# Interface mutations in a minibinder against a DksA/TraR zinc finger protein

The target is a zinc finger DksA/TraR C4-type domain-containing protein from the Patescibacteria group.

Target sequence: MTKDELKKLDDDLAQEEKVIRNQLSSIAKENPLVKGDFDVVVEDLGKSQEDAAQEAGDLDRDQALVDALERRLKEITSTRQKIKSGKYGKCDNCASEISVARLKAMPVASLCISCAQKPR

Starting binder sequence: SNYDDEEEIDRLIDELIEFLKKNLGFEDDDSAETREFFREVRAELRIKALALGLGGLELRKRRFEALAAQ

The predicted pose of the binder on its target:
């Protein structure tokens, strides 16, 4: 990818990172000891039993969302670091170049197709 | 609410995957390697949609359409 294409990608990833951090801050709090690890903030549960049951269901859904956003945030920050260090497009496992087609389809790809498809 | 967005998200992801396959030269490729790759792309797009909603997927589509237009 050209320098200009990498700049545009980094700008898009920065915007996505900002949005994700805002979403996480509205429903969770980052663990100060483990970066990128967020826990859903639990509200006061002194309400009726119906409210408590509804909150329990909302908590499960919010935690699933938090887990997905944490994973995405890690992918974004890792990709942005690779762009800054000149390592973008190299497979994390075998150091081979990741194909342009794969990067265009999945800009945060960290593994080449072969390494991504190895059974583990 | 986002319940109606979930079906729209899946529909848009399907469109994006078909668009990517066509424009990256995968449309006639039935290999196991290619099927697994686009399973990964689908998973990535679903996480992006959870983070950014329909607007995030539409931006991704517009970005890719601009590249395909050369």
């Amino acid at each position: 990818m050209t320098k200009d294409e990498l700049k545009k990608l980094d700008d898009d990833l920065a915007q996505e990172e900002k949005v994700i951090r805002n979403q996480l801050s509205s429903i969770a709090k980052e663990n100060p000891l483990v970066k990128g690890d967020f826990d859903v903030v639990v509200e006061d549960l002194g309400k009726s039993q119906e409210d408590a049951a509804q909150e329990a269901g909302d908590l499960d859904r919010d935690q699933a969302l938090v887990d997905a956003l944490e994973r995405r945030l890690k992918e974004i920050t890792s990709t942005r670091q690779k762009i800054k260090s000149g390592k973008y497009g190299k497979c994390d496992n075998c150091a081979s170049e990741i194909s342009v087609a794969r990067l265009k389809a999945m800009p945060v790809a960290s593994l080449c197709i072969s390494c991504a498809q190895k059974p583990r | 609410s986002n319940y109606d967005d979930e079906e729209e998200i899946d529909r848009l992801i399907d469109e994006l995957i078909e668009f990517l396959k066509k424009n990256l030269g995968f449309e006639d490729d039935d290999s196991a390697e290619t099927r697994e790759f686009f399973r990964e792309v689908r998973a990535e797009l679903r996480i992006k949609a959870l983070a950014l909603g329909l607007g995030g997927l539409e931006l991704r589509k517009r970005r890719f359409e601009a590249l395909a237009a050369q």

All structures and effects on binding described here are computed predictions, not measurements.

## Step 1. Position 54

Mutating the binder from L to A at position 54 is predicted to be tolerated, with little change. Neither side chain at this helix 3 position keeps steady contact with the target, which probably explains the indifference. The starting sequence remains the working design.

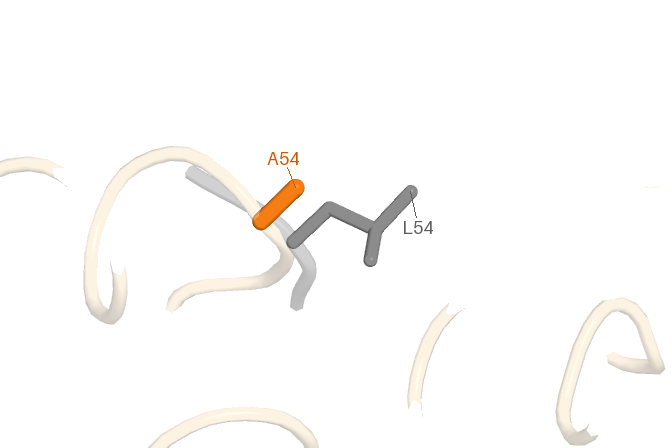
L to A at position 54, with the old side chain gray and the new one orange; target residues, blue in other close-ups, are too distant to appear. These views use one predicted model apiece and draw its polar contacts as dashes; the discussion ignores those that don't recur across predictions.

## Step 2. Position 33

E to Y at position 33 is predicted to be damaging. The glutamate, in helix 2, lies against target Q117 and hydrogen-bonds to it through the backbone. The variant cannot be placed reliably on the target, so the cause is uncertain, although a ring may fit poorly here.

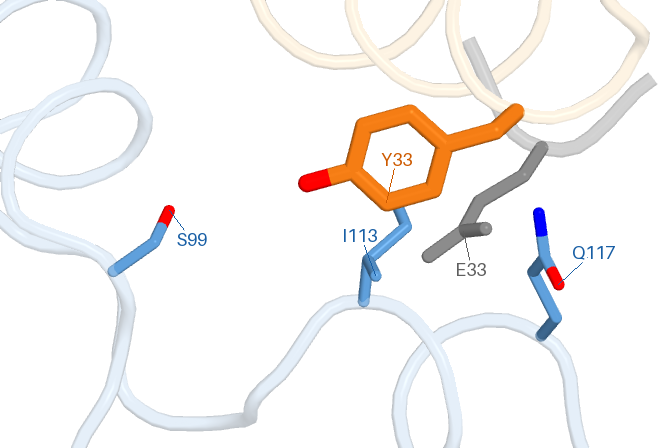
E to Y at position 33, beside target S99, I113 and Q117.

## Step 3. Positions 26 and 52

Together, F to W at position 26 and L to K at position 52 are predicted to be severely damaging. Binder F26, in a loop, rests on target A101, while binder L52 covers target E16 and V19. No dependable complex emerges. Either the larger ring or a charge beside the valine could be responsible.

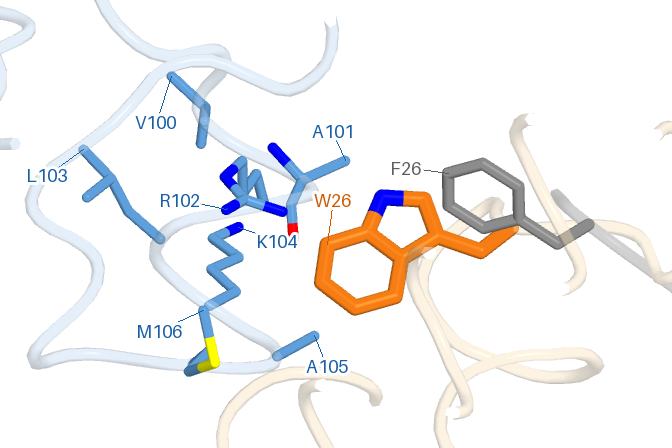
F to W at position 26, overlaid on the earlier pose near target A101, K104 and A105.

## Step 4. Positions 2 and 37

Pairing N to T at position 2 with F to W at position 37 is predicted to be highly damaging. Binder N2 only grazes target R61, whereas binder F37 sits among target R102, A105 and I113. The variant's placement is uncertain; crowding by tryptophan is plausible, but the mutations are not separated.

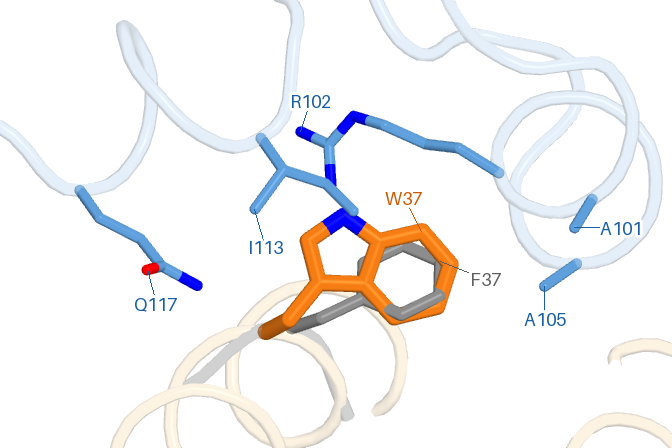
F to W at position 37, overlaid on the earlier pose among target R102, A105 and I113.

## Step 5. Position 37

The single mutation F to I at position 37 is predicted to be damaging. No reliable arrangement replaces the ring's contacts with target R102, A105 and I113. Hydrophobicity alone appears insufficient, perhaps because isoleucine lacks the reach and flat face of phenylalanine.

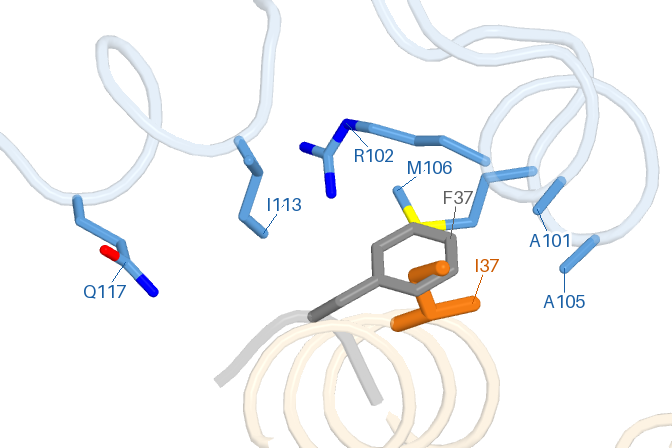
F to I at position 37, with target R102, A105, M106 and I113.

## Step 6. Positions 24, 33, 40 and 60

This step combines L to V at position 24, E to L at position 33, E to W at position 40 and R to F at position 60, and is predicted to be severely damaging. In the working design, L24 touches target A101, K104 and A105, and E33 meets target Q117. Binder E40 forms a salt bridge with target R102, and binder R60 hydrogen-bonds to the backbone of target A105. The replacements cannot reproduce these last two interactions, but without a dependable complex no single cause can be assigned.

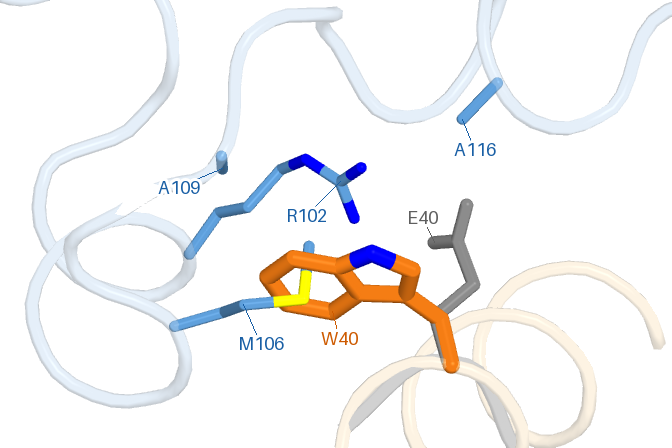
E to W at position 40, overlaid on the earlier pose near target R102 and M106.

## Step 7. Position 41

V to A at position 41 is predicted to be highly damaging. The valine only brushes target A105 and M106, and the variant has no reliable placement, so the contacts do not explain so large a loss. Valine may help support the surrounding packing.

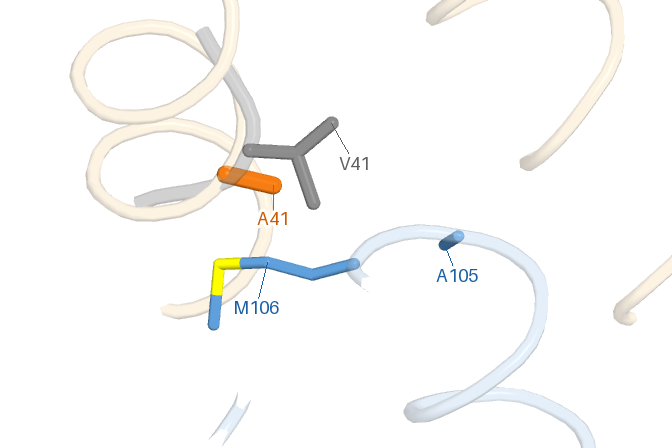
V to A at position 41, overlaid on the earlier pose beside target A105 and M106.

## Step 8. Position 36

E to F at position 36 is predicted to be highly advantageous. Where glutamate touches only target Q117, phenylalanine lies across target I113, A116 and Q117. Binder F64 also gains contact with target K104. The ring probably covers nonpolar surface that a carboxylate suits poorly. This variant becomes the working design.

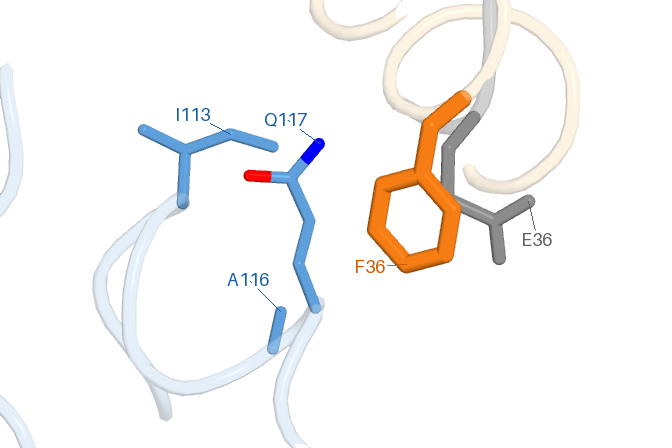
E to F at position 36, with target I113, A116 and Q117.

## Step 9. Positions 50 and 52

Introducing L to F at position 50 and L to Y at position 52 is predicted to be damaging. The rings keep the leucines' partners: target L65 for position 50, and target E16 and V19 for position 52. Elsewhere, binder F37 gains target M106, while binder R63 loses its packing against target D12. The added bulk seems to buy no new contact at either mutated site.

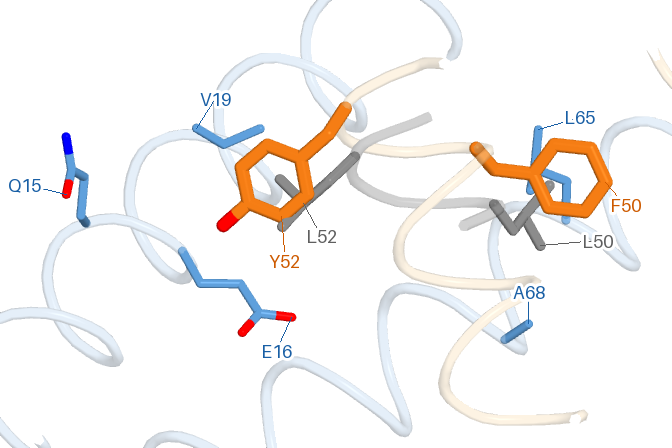
L to F at position 50 and L to Y at position 52, with target E16, V19 and L65.

## Step 10. Positions 16, 47, 51 and 63

The combination of L to I at position 16, I to M at position 47, A to I at position 51 and R to E at position 63 is predicted to be advantageous. Binder I51 retains alanine's contact with target I20 and its backbone hydrogen bond to target Q23, and adds target E16, V19 and R72. Binder M47 reaches target A68 as well as R72, while binder position 16 still has no steady contact.

Against these gains, position 63 trades a salt bridge with target D12 for a like-charge approach, and binder L20 and L24 lose contacts. Better filling by I51 may outweigh these costs, although its contribution is not isolated. All four mutations enter the working design.

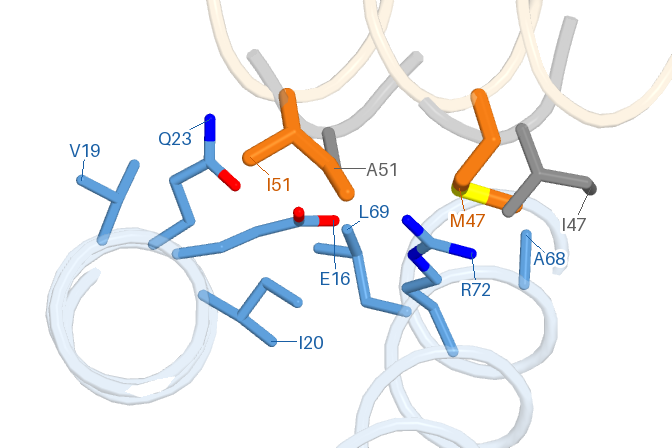
A to I at position 51 and I to M at position 47, with target E16, V19, I20, Q23, A68 and R72.

## Step 11. Positions 47 and 64

M to I at position 47, with F to L at position 64, is predicted to be advantageous. The restored isoleucine keeps target R72 but gives up A68, and position 64 goes from resting on target A105 to skimming K104. Both sites thus touch less, so the benefit may be indirect: binder I51 gains target L69, and binder L20 and L24 regain target A105 and A101, respectively, though binder F26 and L67 lose packing. Both mutations are carried forward.

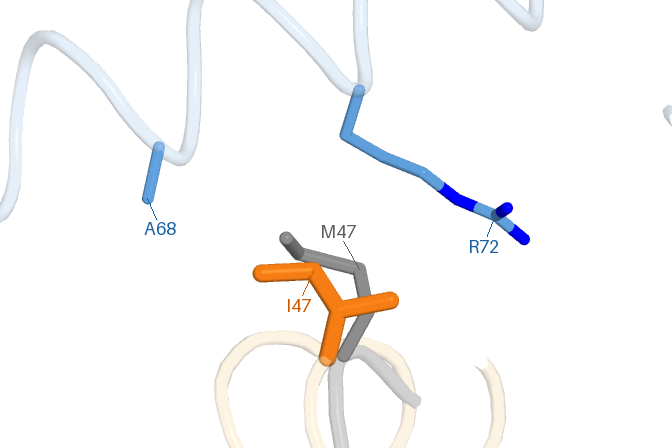
M to I at position 47, beside target A68 and R72.

## Step 12. Position 41

Changing V to M at position 41 is predicted to be severely damaging. Valine contacts target M106 in the working design; methionine meets target A105 instead, and binder L20 and L24 lose their contacts with target A105 and A101. Since alanine also fares badly, the site seems to need a side chain of about valine's size and shape.

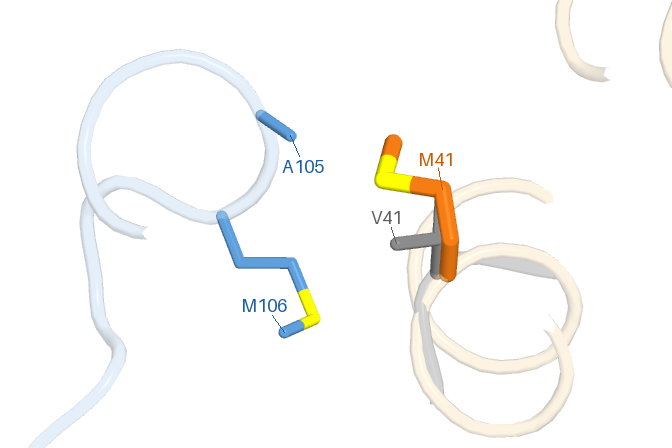
V to M at position 41, beside target A105 and M106.

## Step 13. Positions 26 and 36

F to L at position 26 and F to Y at position 36 are jointly predicted to be damaging. Position 26 loses its faint contact with target A101. Tyrosine keeps the ring's partners and adds a hydrogen bond to the backbone of target A116, but binder F37 loses target I113 and binder L20 loses target A105. The extra bond apparently fails to offset the lost packing, which either mutation could cause.

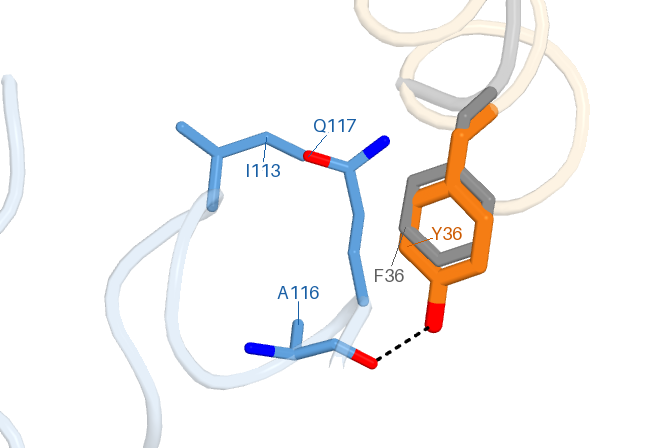
F to Y at position 36, with target I113, A116 and Q117.

## Step 14. Positions 26, 36, 50 and 52

Combining F to Y at position 26, F to A at position 36, L to R at position 50 and L to G at position 52 is predicted to be highly damaging. Binder F26 has little contact to lose, but the other mutations remove the ring on target I113, A116 and Q117 and the leucines on target L65 and V19. Glycine may also loosen helix 2. With no trustworthy complex, these effects remain conjectural.

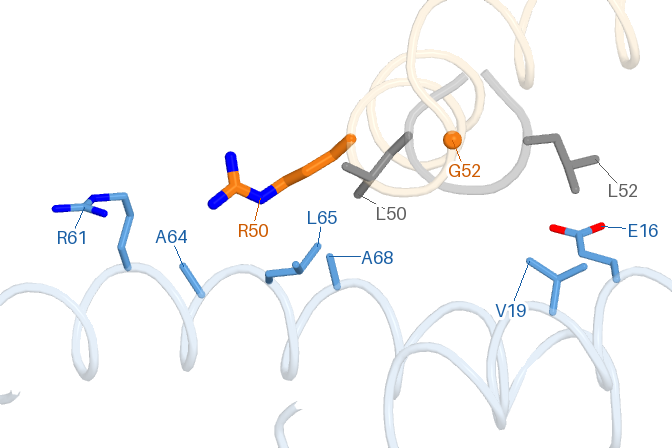
L to R at position 50 and L to G at position 52, with target E16, V19, R61 and L65.

## Step 15. Positions 20 and 48

L to A at position 20 with K to I at position 48 is predicted to be tolerated, leaving the design about level. Position 20 loses target A105, which binder L24 picks up. Position 48 gives up a salt bridge with target E16, but replaces a like-charge approach to target R72 with packing. These gains and losses may cancel, and the working design is unchanged.

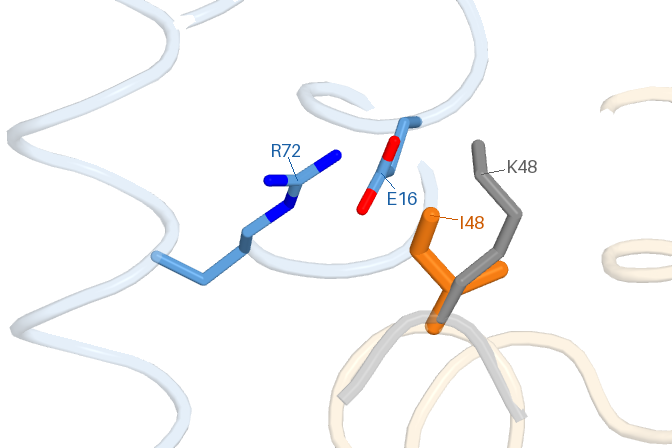
K to I at position 48, with target E16 and R72.

## Step 16. Position 37

On its own, F to K at position 37 is predicted to be damaging. Phenylalanine contacts target R102, A105, M106 and I113, of which lysine retains only I113. A flexible, positive chain is probably a poor substitute for a ring on this largely nonpolar patch beside an arginine.

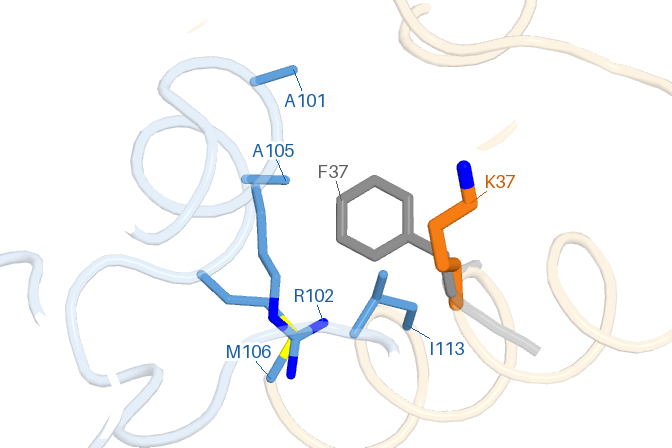
F to K at position 37, among target R102, A105, M106 and I113.

## Step 17. Positions 20, 24, 50 and 63

Taken together, L to R at position 20, L to F at position 24, L to R at position 50 and E to K at position 63 are predicted to be severely damaging. The three leucines rest on target A105, A101 and L65, respectively. Lysine could relieve repulsion from target D12, but placing arginines against nonpolar partners may cost more. The variant cannot be positioned reliably enough to tell.

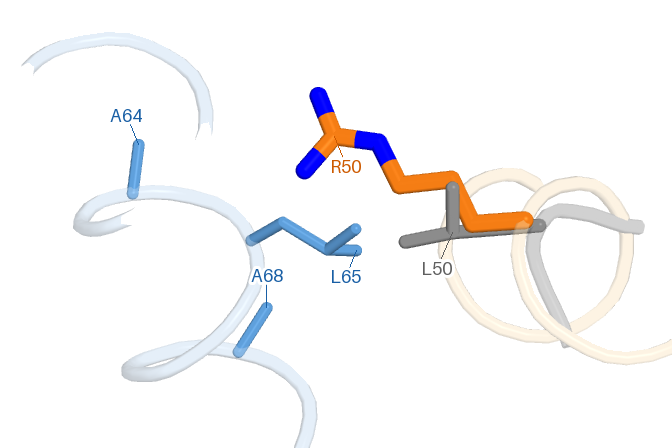
L to R at position 50, with target A64, L65 and A68.

## Step 18. Positions 33 and 44

E to W at position 33 plus E to K at position 44 is predicted to be highly damaging. Binder E33 touches target I113, while binder E44 forms a salt bridge with target R72 and lies against target M106. Charge reversal would be expected to turn that attraction into repulsion, though no dependable complex emerges and tryptophan may contribute. Neither mutation is kept.

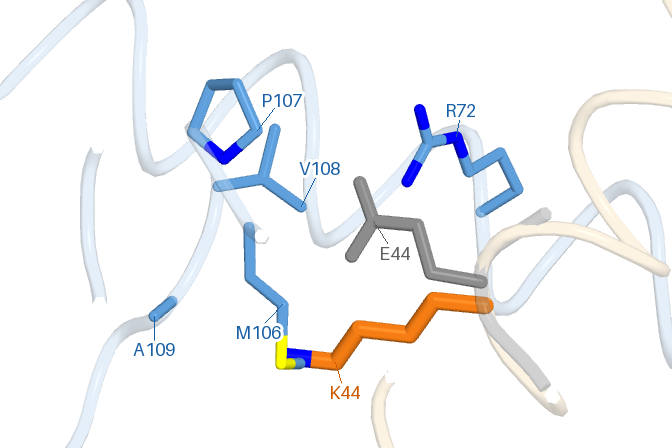
E to K at position 44, overlaid on the earlier pose near target R72, M106 and V108.

## The final design and what the target favors

The best design is that of step 11, which is predicted to be far better than the start.

Final binder sequence: SNYDDEEEIDRLIDEIIEFLKKNLGFEDDDSAETRFFFREVRAELRIKALILGLGGLELRKRELEALAAQ

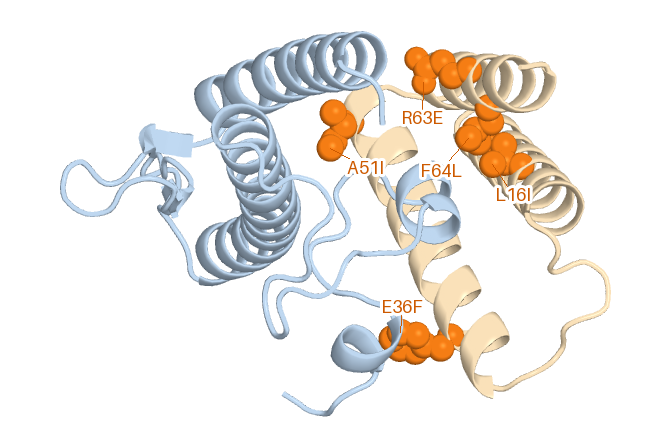
The final complex, with the target pale blue, the binder pale orange and side chains that differ from the start as orange spheres.

Binder helix 2 carries most of the modelled interface. The predictions most clearly favor phenylalanine at position 36, over target I113, A116 and Q117; phenylalanine at position 37, among target R102, A105, M106 and I113; and valine at position 41, beside target M106. On the less direct evidence of combined mutations, they favor glutamates at positions 40 and 44, paired with target R102 and R72, and isoleucine at position 51, against target V19, I20 and L69, flanked by leucines at positions 50 and 52.

Position 54 appears permissive, as do positions 20 and 48 when changed together. The predictions argue against shrinking or lengthening binder V41, replacing binder F37, or putting a ring at position 33. More tentatively, they disfavor removing the two glutamate salt bridges or placing aromatic or positive side chains at positions 50 and 52.